Target, translocation protein TolB: MPTLSAFQQQKKDRDQPTKTAKSAIRKIAKYDLYGYRDFDGNKQTEKGLQLEDTAIKLSGFTRGLALKKNTERRENDWITGECDIYVPSRKLIIDEKCSWDIGTHPFFEDEAEEKAIKAGYDWQMQGYMWLWDCQQAQIDFVLLPTPIDLLTSYDNMQQHIDLVEQIPQKKRITTVTINRDEEKIELIKERVEVAQKYYEELVG

Starting binder, a 116-residue nanobody (VHH): QLQLVESGGGLVQAGGSMRLSCAASGTPDGFYMGWHRQAPGKQRELVAKISEGLSSVDDSVKGRFTISRDNTKNTVYLQMNSLKVEDTAVYYCAAYVLDGTTGYYWGQGTQVTVSS

Folding the sequences together gives this model.
């Protein structure tokens, strides 16, 4: 079953996946055929993993809610996914994106919206809203001081620590709201069909 | 409240050795610790870090500095050998703690002066 990341598409040829999508499909096919899967970790991903609970608490604090990490994976006939946070009382998805440092963090709503679109997070949220039957999702870009374990002498301590610590906690989150878009969900189905055909060609 | 107290700094001749200590007066277990330094007119930089069972030092001090930890005393040590004039700085102990306030705790700093 294709992941939501496979839908980050370049529109050069609608009957073919993008280069990025082809690479992702080939990794899936390699695993299904031969049992091998690459490890894709990096420091930015590791920061998000280490600070996940802290980020969720801060996102809850800014909303006046006790937020909990979601551990449920859902699927339908087309996609599978595991959202970061589902708030049942509000029918709301919240996704946590931990910024690497002050230089990469989007402090302004328009900047955060651009980052979300460029990274395909808006499409990821459409998938989560589909799986959890929500009309709205929010992306929290969260800036926190980087743990010592992830830093080297080559990292700028002001960008990772000093300047971040000076920011009031309420101002360390920039939230983007994404509304459910049924046209985008239909496009997800079309792209799944394209990806499935390509996969079938690879595995024969 | 976590408090960090550095000790062991002072004046030393180039080529000499010195050991810095940082005692954590508080109760958190399993936290990340490290040493930073700030020379006059320069930005603070990471010198050494230690976590559960893993440690490293900056390339510029590799082979000369060693970081270690005594978990029974909540104390971190920086052993500095073959000291150079360019090692002159205020050395700060730091701890990164995941608790309700999550973030860095800093010691007061201890001056290390290396004379030629």
């Amino acid at each position: 079953m294709p992941t939501l990341s496979a839908f980050q598409q370049q529109k050069k040829d609608r009957d073919q996946p993008t280069k990025t999508a082809k690479s992702a499909i080939r990794k899936i096919a390699k695993y299904d055929l031969y049992g091998y899967r690459d490890f894709d970790g990096n420091k930015q991903t590791e920061k998000g993993l280490q600070l996940e609970d802290t980020a969720i608490k801060l996102s809850g604090f800014t909303r006046g809610l006790a937020l909990k990490k979601n551990t449920e994976r859902r699927e339908n006939d087309w996609i599978t996914g595991e959202c970061d946070i589902y708030v049942p009382s509000r029918k709301l998805i919240i996704d946590e994106k931990c910024s690497w440092d002050i230089g990469t963090h989007p402090f302004f709503e328009d900047e955060a919206e651009e980052k979300a679109i460029k990274a395909g997070y808006d499409w990821q949220m459409q998938g989560y809203m589909w799986l959890w039957d929500c009309q709205q999702a929010q992306i929290d870009f969260v800036l926190l001081p980087t743990p010592i374990d992830l830093l080297t002498s080559y990292d700028n301590m002001q960008q990772h620590i000093d300047l971040v610590e000076q920011i009031p906690q309420k101002k360390r989150i920039t939230t983007v709201t994404i509304n459910r878009d049924e046209e985008k969900i239909e496009l997800i189905k079309e792209r799944v069909e394209v990806a499935q055909k390509y996969y079938e060609e690879l595995v024969g | 409240q976590l408090q960090l107290v550095e000790s062991g700094g002072g004046l030393v001749q180039a080529g000499g050795s010195m050991r810095l200590s940082c005692a954590a007066s508080g109760t958190p277990d399993g936290f990340y610790m490290g040493w930073h330094r700030q020379a006059p007119g320069k930005q603070r930089e990471l010198v050494a870090k230690i976590s559960e069972g893993l440690s490293s030092v900056d390339d510029s001090v590799k082979g000369r500095f060693t970081i270690s930890r005594d978990n029974t005393k909540n104390t971190v040590y920086l052993q500095m050998n073959s000291l150079k004039v360019e090692d002159t700085a205020v050395y700060y102990c730091a701890a990164y703690v995941l608790d309700g306030t999550t973030g860095y705790y800093w010691g007061q700093g201890t001056q290390v002066t290396v004379s030629s």

The site centers on TolB's loops and short helices from Pro145 to Glu165, where hydrophobic side chains sit among acidic ones and exposed backbone. The nanobody's Tyr32, Lys49, Tyr96 and Tyr104 gather around the target segment from Pro145 to Leu151. Its framework contributes too: Leu46 lies against target Leu151 and Thr152, Trp106 meets target Ile161, and Arg44 forms a salt bridge with target Asp162. Numbering is sequential along each chain, rather than Kabat or IMGT.

All structures and binding effects here are model predictions, so experiments could show something different. Each round makes one substitution in the working design, meaning the best binder so far.

## Round 1: Ser51Thr

With Ser51Thr, binding is expected to decrease relative to the starting design. Ser51 in CDR2 only grazes target Asp149. Threonine keeps the hydroxyl but adds a methyl branch, which may be awkward to fit there. The variant has no reliable pose to check that against, and serine stays.

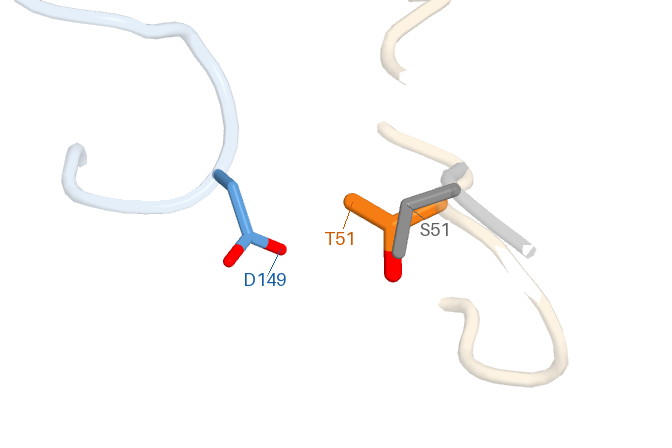
Ser51Thr laid onto the earlier pose beside target Asp149, with the old side chain gray, the new one orange and the target blue. Throughout, dashed lines are the polar contacts of just the one model drawn; the description keeps to bonds found in a majority of the models.

## Round 2: Asp58Leu

Predicted binding under Asp58Leu is impaired. Asp58 in CDR2 rests against target Ser153 and hydrogen-bonds to it. Leucine has a similar branched shape but cannot form that bond, a plausible cost, although the variant's placement is uncertain. Aspartate is kept.

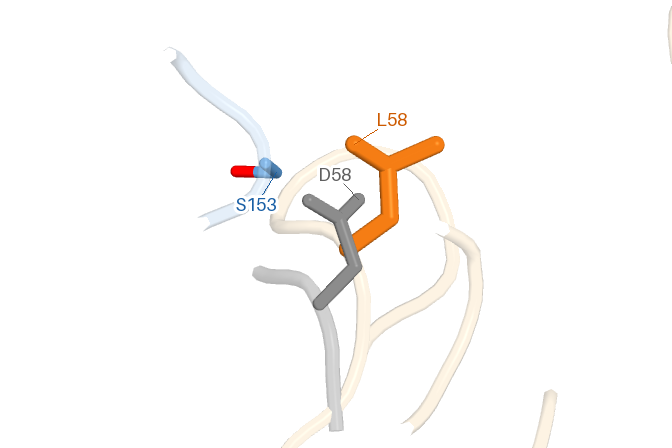
Asp58Leu beside target Ser153.

## Round 3: Lys49Ile

The computed binding outlook for Lys49Ile is strongly negative. Lys49 in CDR2 lies along target Ile148 and Asp149 and hydrogen-bonds to the backbone of Asp149 and Leu151. Lysine suits this job because its long carbon chain ends in an amine that can donate to carbonyl oxygens. Isoleucine lacks both the reach and the donor, which may be why no convincing complex emerges. Lys49 stays.

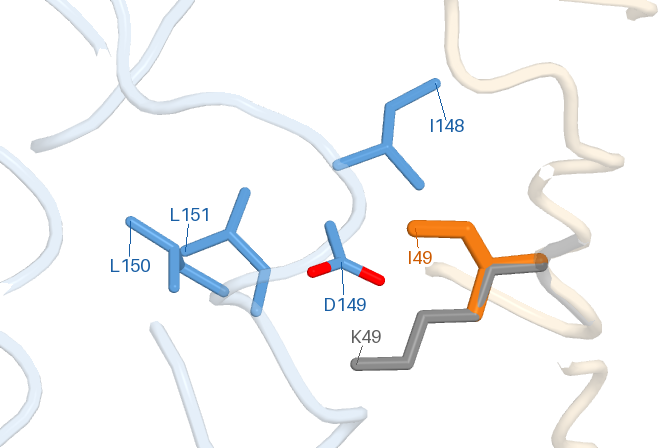
Lys49Ile overlaid on the earlier pose, with target Ile148, Asp149, Leu150 and Leu151.

## Round 4: Tyr104His

The Tyr104His variant's affinity is estimated to be far lower than the working design's. Tyr104 in CDR3 fits against target Pro145, Ile148 and Ile161 while hydrogen-bonding to the backbone of Thr146 and Ile148. Histidine is also aromatic, but it is shorter and more polar, so it probably cannot both cover this patch and reach the backbone. Its own contacts are unresolved, and the substitution is dropped.

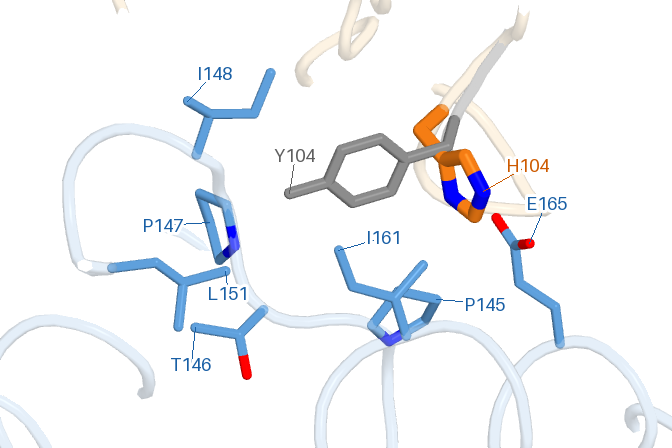
Tyr104His on the earlier pose, among target residues including Pro145, Thr146, Ile148 and Ile161.

## Round 5: Asp58Tyr

Owing to Asp58Tyr, the complex is predicted to weaken. Tyrosine could in principle hydrogen-bond to target Ser153 as aspartate does, but its hydroxyl sits much farther out, and the variant gives no dependable pose. Together with the leucine result, this suggests a preference for a short polar or acidic group. Asp58 remains.

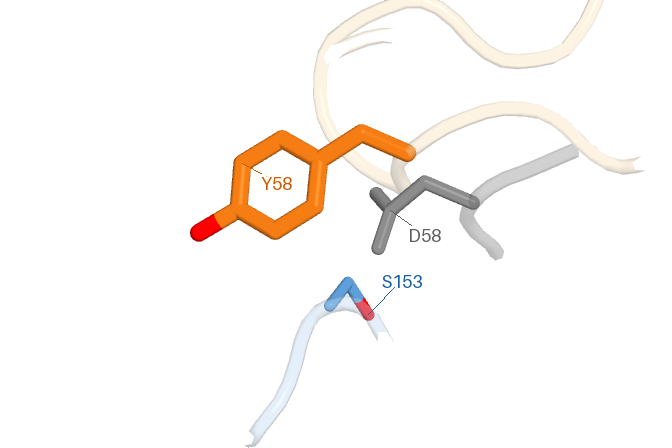
Asp58Tyr next to target Ser153.

## Round 6: Tyr104Asn

Once Tyr104Asn is introduced, binding is expected to fall sharply. Asparagine can form hydrogen bonds, but it has no ring to cover target Pro145, Ile148 and Ile161, and the variant cannot be placed with confidence. Two smaller polar replacements have now fared badly, so tyrosine's size and reach probably matter. The working design is still the starting sequence.

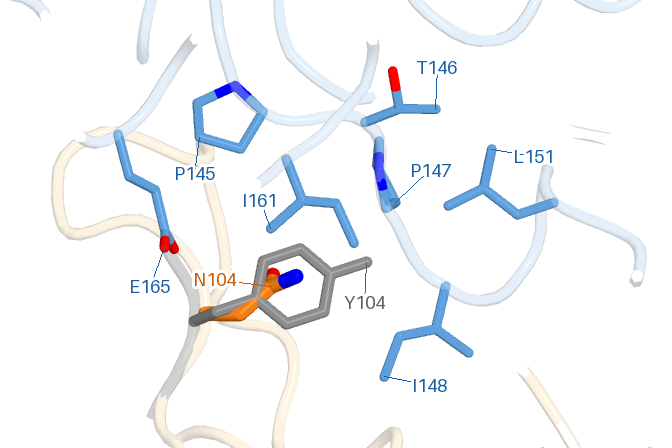
Tyr104Asn superimposed on the earlier pose, near target Pro145, Thr146, Ile148 and Ile161.

## Round 7: Thr101Gln

Modelled binding improves under Thr101Gln. Thr101 in CDR3 only brushes target Gln169, and the new glutamine has no consistent target contact. The gains appear elsewhere: binder His36, in the framework, settles against target Met157, and binder Thr102 hydrogen-bonds to target Thr54. Replacing a beta-branched residue may let the loop sit differently, but the contacts at position 101 do not explain the result. Gln101 joins the working design.

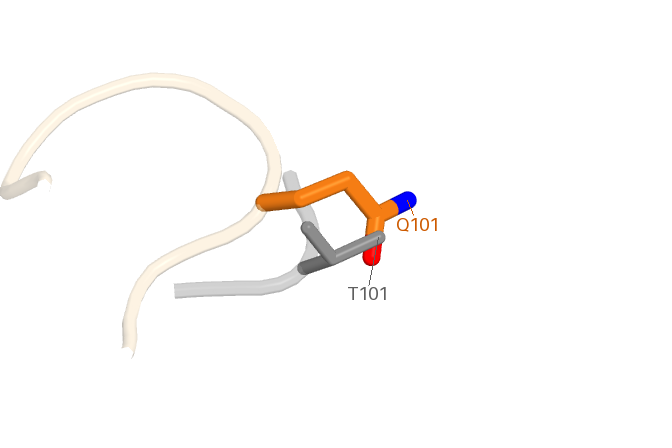
Thr101Gln, with no target residue close enough to be drawn.

## Round 8: Tyr32Gln

For Tyr32Gln, the predicted binding outlook is strongly positive. In the working design, this CDR1 tyrosine leans on target Ile148 and Asp149 without hydrogen-bonding to them. Glutamine stays against Asp149 and bonds to the side chains of target Gln50 and Asp149, as well as the backbone of Ile148 and Asp149. Binder Ser51 also gains a hydrogen bond to target Asp149.

A flexible amide that both donates and accepts seems to match this cluster of polar groups much better than a bulky ring does. Gln32 is carried forward alongside Gln101.

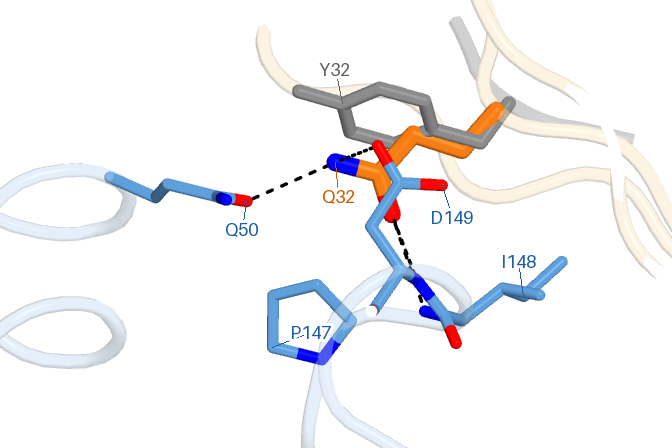
Tyr32Gln with target Gln50, Pro147, Ile148 and Asp149.

## Round 9: Leu98Gly

Affinity with Leu98Gly is estimated to be far below that of the new working design. Leu98 in CDR3 sits against target Gln50, which is also a partner of binder Gln32. Glycine removes the side chain and makes the backbone more flexible. Either change could hurt, and without a trustworthy pose they cannot be separated. Leucine stays.

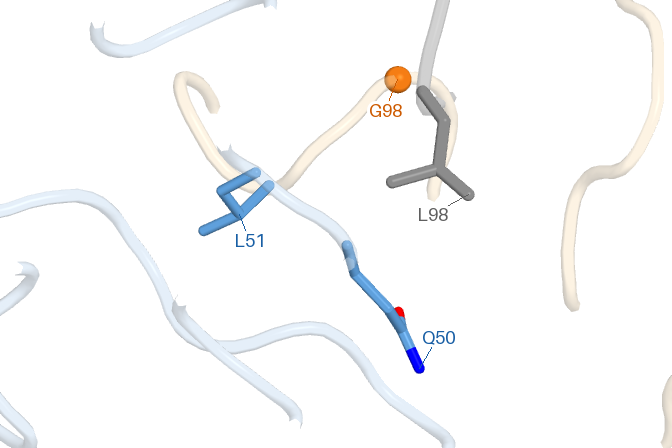
Leu98Gly laid onto the earlier pose, beside target Gln50 and Leu51.

## Round 10: Ala94Met

With Ala94Met, the complex is predicted to hold about as well as before. Ala94, at the base of CDR3, hardly reaches target Ile148, whereas methionine packs against it. Binder Gln32 and Leu46 also gain contact with that isoleucine, and binder Lys49 bonds to its backbone.

In exchange, binder Leu46, Tyr96 and Tyr104 lose their packing against target Leu151, Ile148 and Thr146, respectively. The extra bulk appears to redistribute contacts for no net benefit, so alanine is kept.

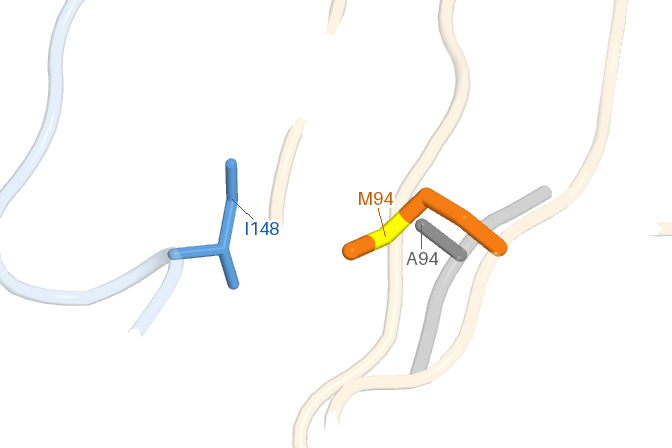
Ala94Met beside target Ile148.

## Round 11: Thr102Pro

Binding of the Thr102Pro variant is expected to stay level with the working design. Thr102 in CDR3 both touches target Thr54 and hydrogen-bonds to it, and proline keeps only the packing. Either the bond contributes little or proline's rigidity makes up for its loss. The working design retains threonine.

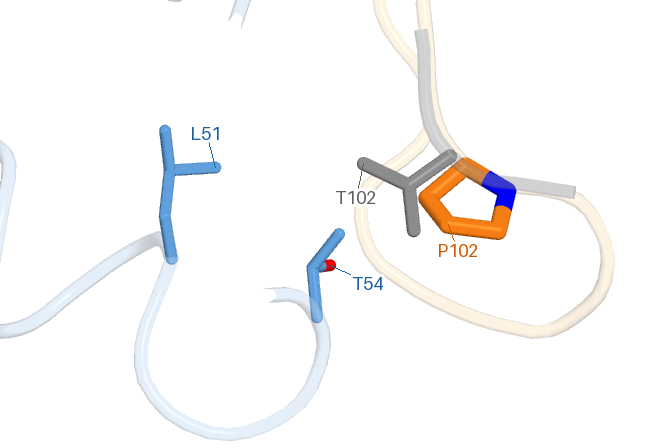
Thr102Pro with target Leu51 and Thr54.

## Round 12: Lys49Pro

Under Lys49Pro, computed binding is severely impaired. Proline still touches target Ile148, but it gives up lysine's packing against Asp149 and the bonds to the target backbone at Asp149 and Leu151. Binder Ser51 also loses its bond to target Asp149. Proline may distort the strand, but since isoleucine also fares badly, the simpler inference is that lysine's long, amine-tipped chain matters. Lys49 is retained.

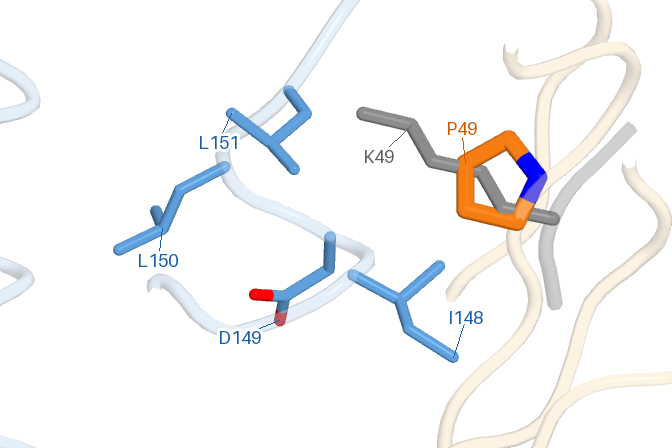
Lys49Pro with target Ile148, Asp149, Leu150 and Leu151.

## Round 13: Ser51Tyr

The modelled outlook for Ser51Tyr is strongly unfavorable. In the working design, binder Ser51 hydrogen-bonds to target Asp149. Tyrosine inserts a whole ring between backbone and hydroxyl, and no well-defined complex results. Both threonine and tyrosine offer a hydroxyl yet do worse, which points to serine's small size as the useful feature. Serine stays.

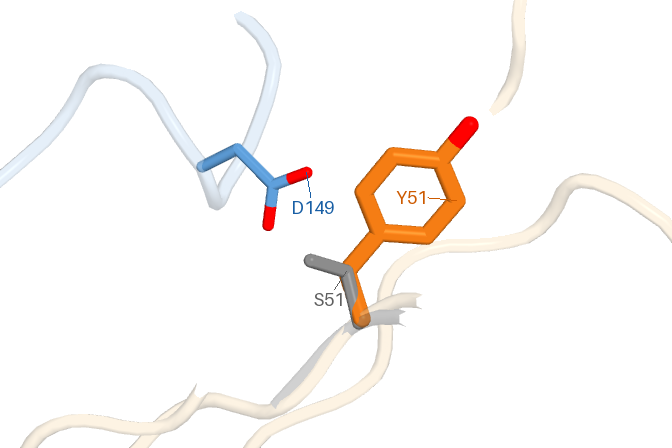
Ser51Tyr overlaid on the earlier pose, near target Asp149.

## Round 14: Thr102Asn

The Thr102Asn variant's estimated affinity is much lower than the working design's. Asparagine is polar, but no reliable pose shows whether it can replace threonine's contacts with target Thr54. Because proline is tolerated without the hydrogen bond, losing that bond is an incomplete explanation. Threonine and proline both restrict the backbone and offer compact nonpolar surface, which may be what counts. Thr102 is kept.

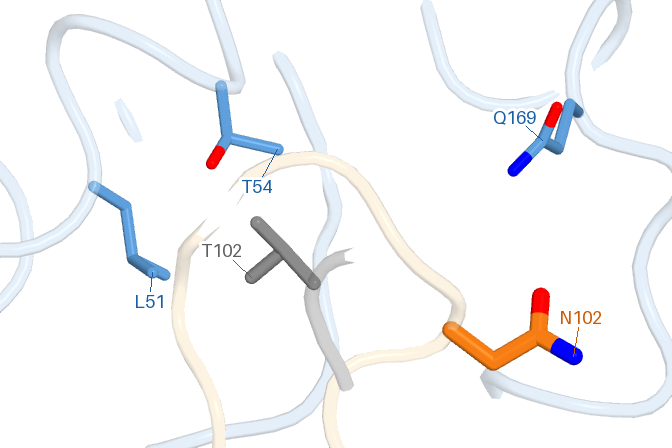
Thr102Asn on the earlier pose, with target Leu51, Thr54 and Gln169.

## Round 15: Ala95Asp

Ala95Asp is predicted to weaken the complex greatly. Ala95 in CDR3 makes glancing contact with target Ile148, while aspartate finds no lasting partner and the binder shifts. Binder Gln32 loses its bonds to target Gln50 and to the backbone of Ile148 and Asp149.

In the shifted pose, binder Gln43 meets target Gln158, and the binder's Trp106 and Tyr104 backbone bond to target Glu165, but these gains do not appear to compensate. A likely cause is the cost of placing a charge beside hydrophobic Ile148 on an already acidic target surface. Alanine stays.

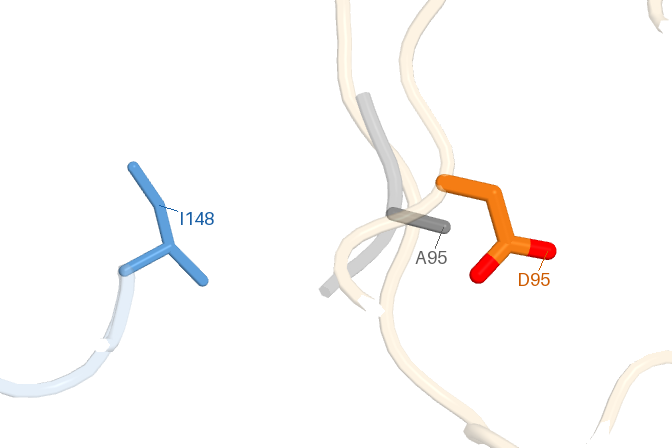
Ala95Asp beside target Ile148.

## The resulting design

The best design carries Thr101Gln and Tyr32Gln. It is predicted to bind far better than the start, and its interface is modelled with confidence.

Final sequence: QLQLVESGGGLVQAGGSMRLSCAASGTPDGFQMGWHRQAPGKQRELVAKISEGLSSVDDSVKGRFTISRDNTKNTVYLQMNSLKVEDTAVYYCAAYVLDGQTGYYWGQGTQVTVSS

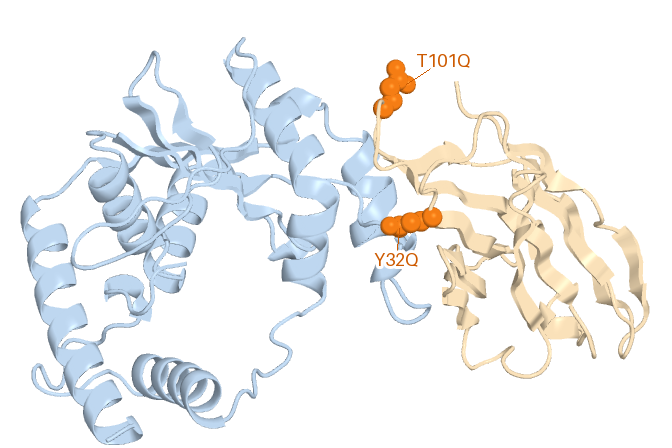
The whole final complex, with TolB pale blue, the nanobody pale orange and its substituted side chains, Gln32 and Gln101, as orange spheres.

The predictions favor a binder that covers the hydrophobic surface around target Ile148 while hydrogen-bonding to the exposed backbone nearby. Binder Tyr104 and Lys49 do both, and the replacements tried suggest keeping a large hydroxyl-bearing aromatic and a long donor, respectively. Binder Tyr96 plays a similar role in the model, though it is untested, as are the framework contacts.

Around that core, the favored binder has a flexible amide at 32 and a small hydroxyl at 51 for target Asp149, aspartate at 58 for target Ser153, and leucine at 98 against target Gln50. Glutamine at 101 seems to help indirectly. Position 102 accepts threonine or proline, and 94 accepts alanine or methionine.

The predictions argue against smaller polar residues at 104, losing the amine at 49, added bulk at 51 or 58, glycine at 98, asparagine at 102, and a negative charge at 95 beside target Ile148.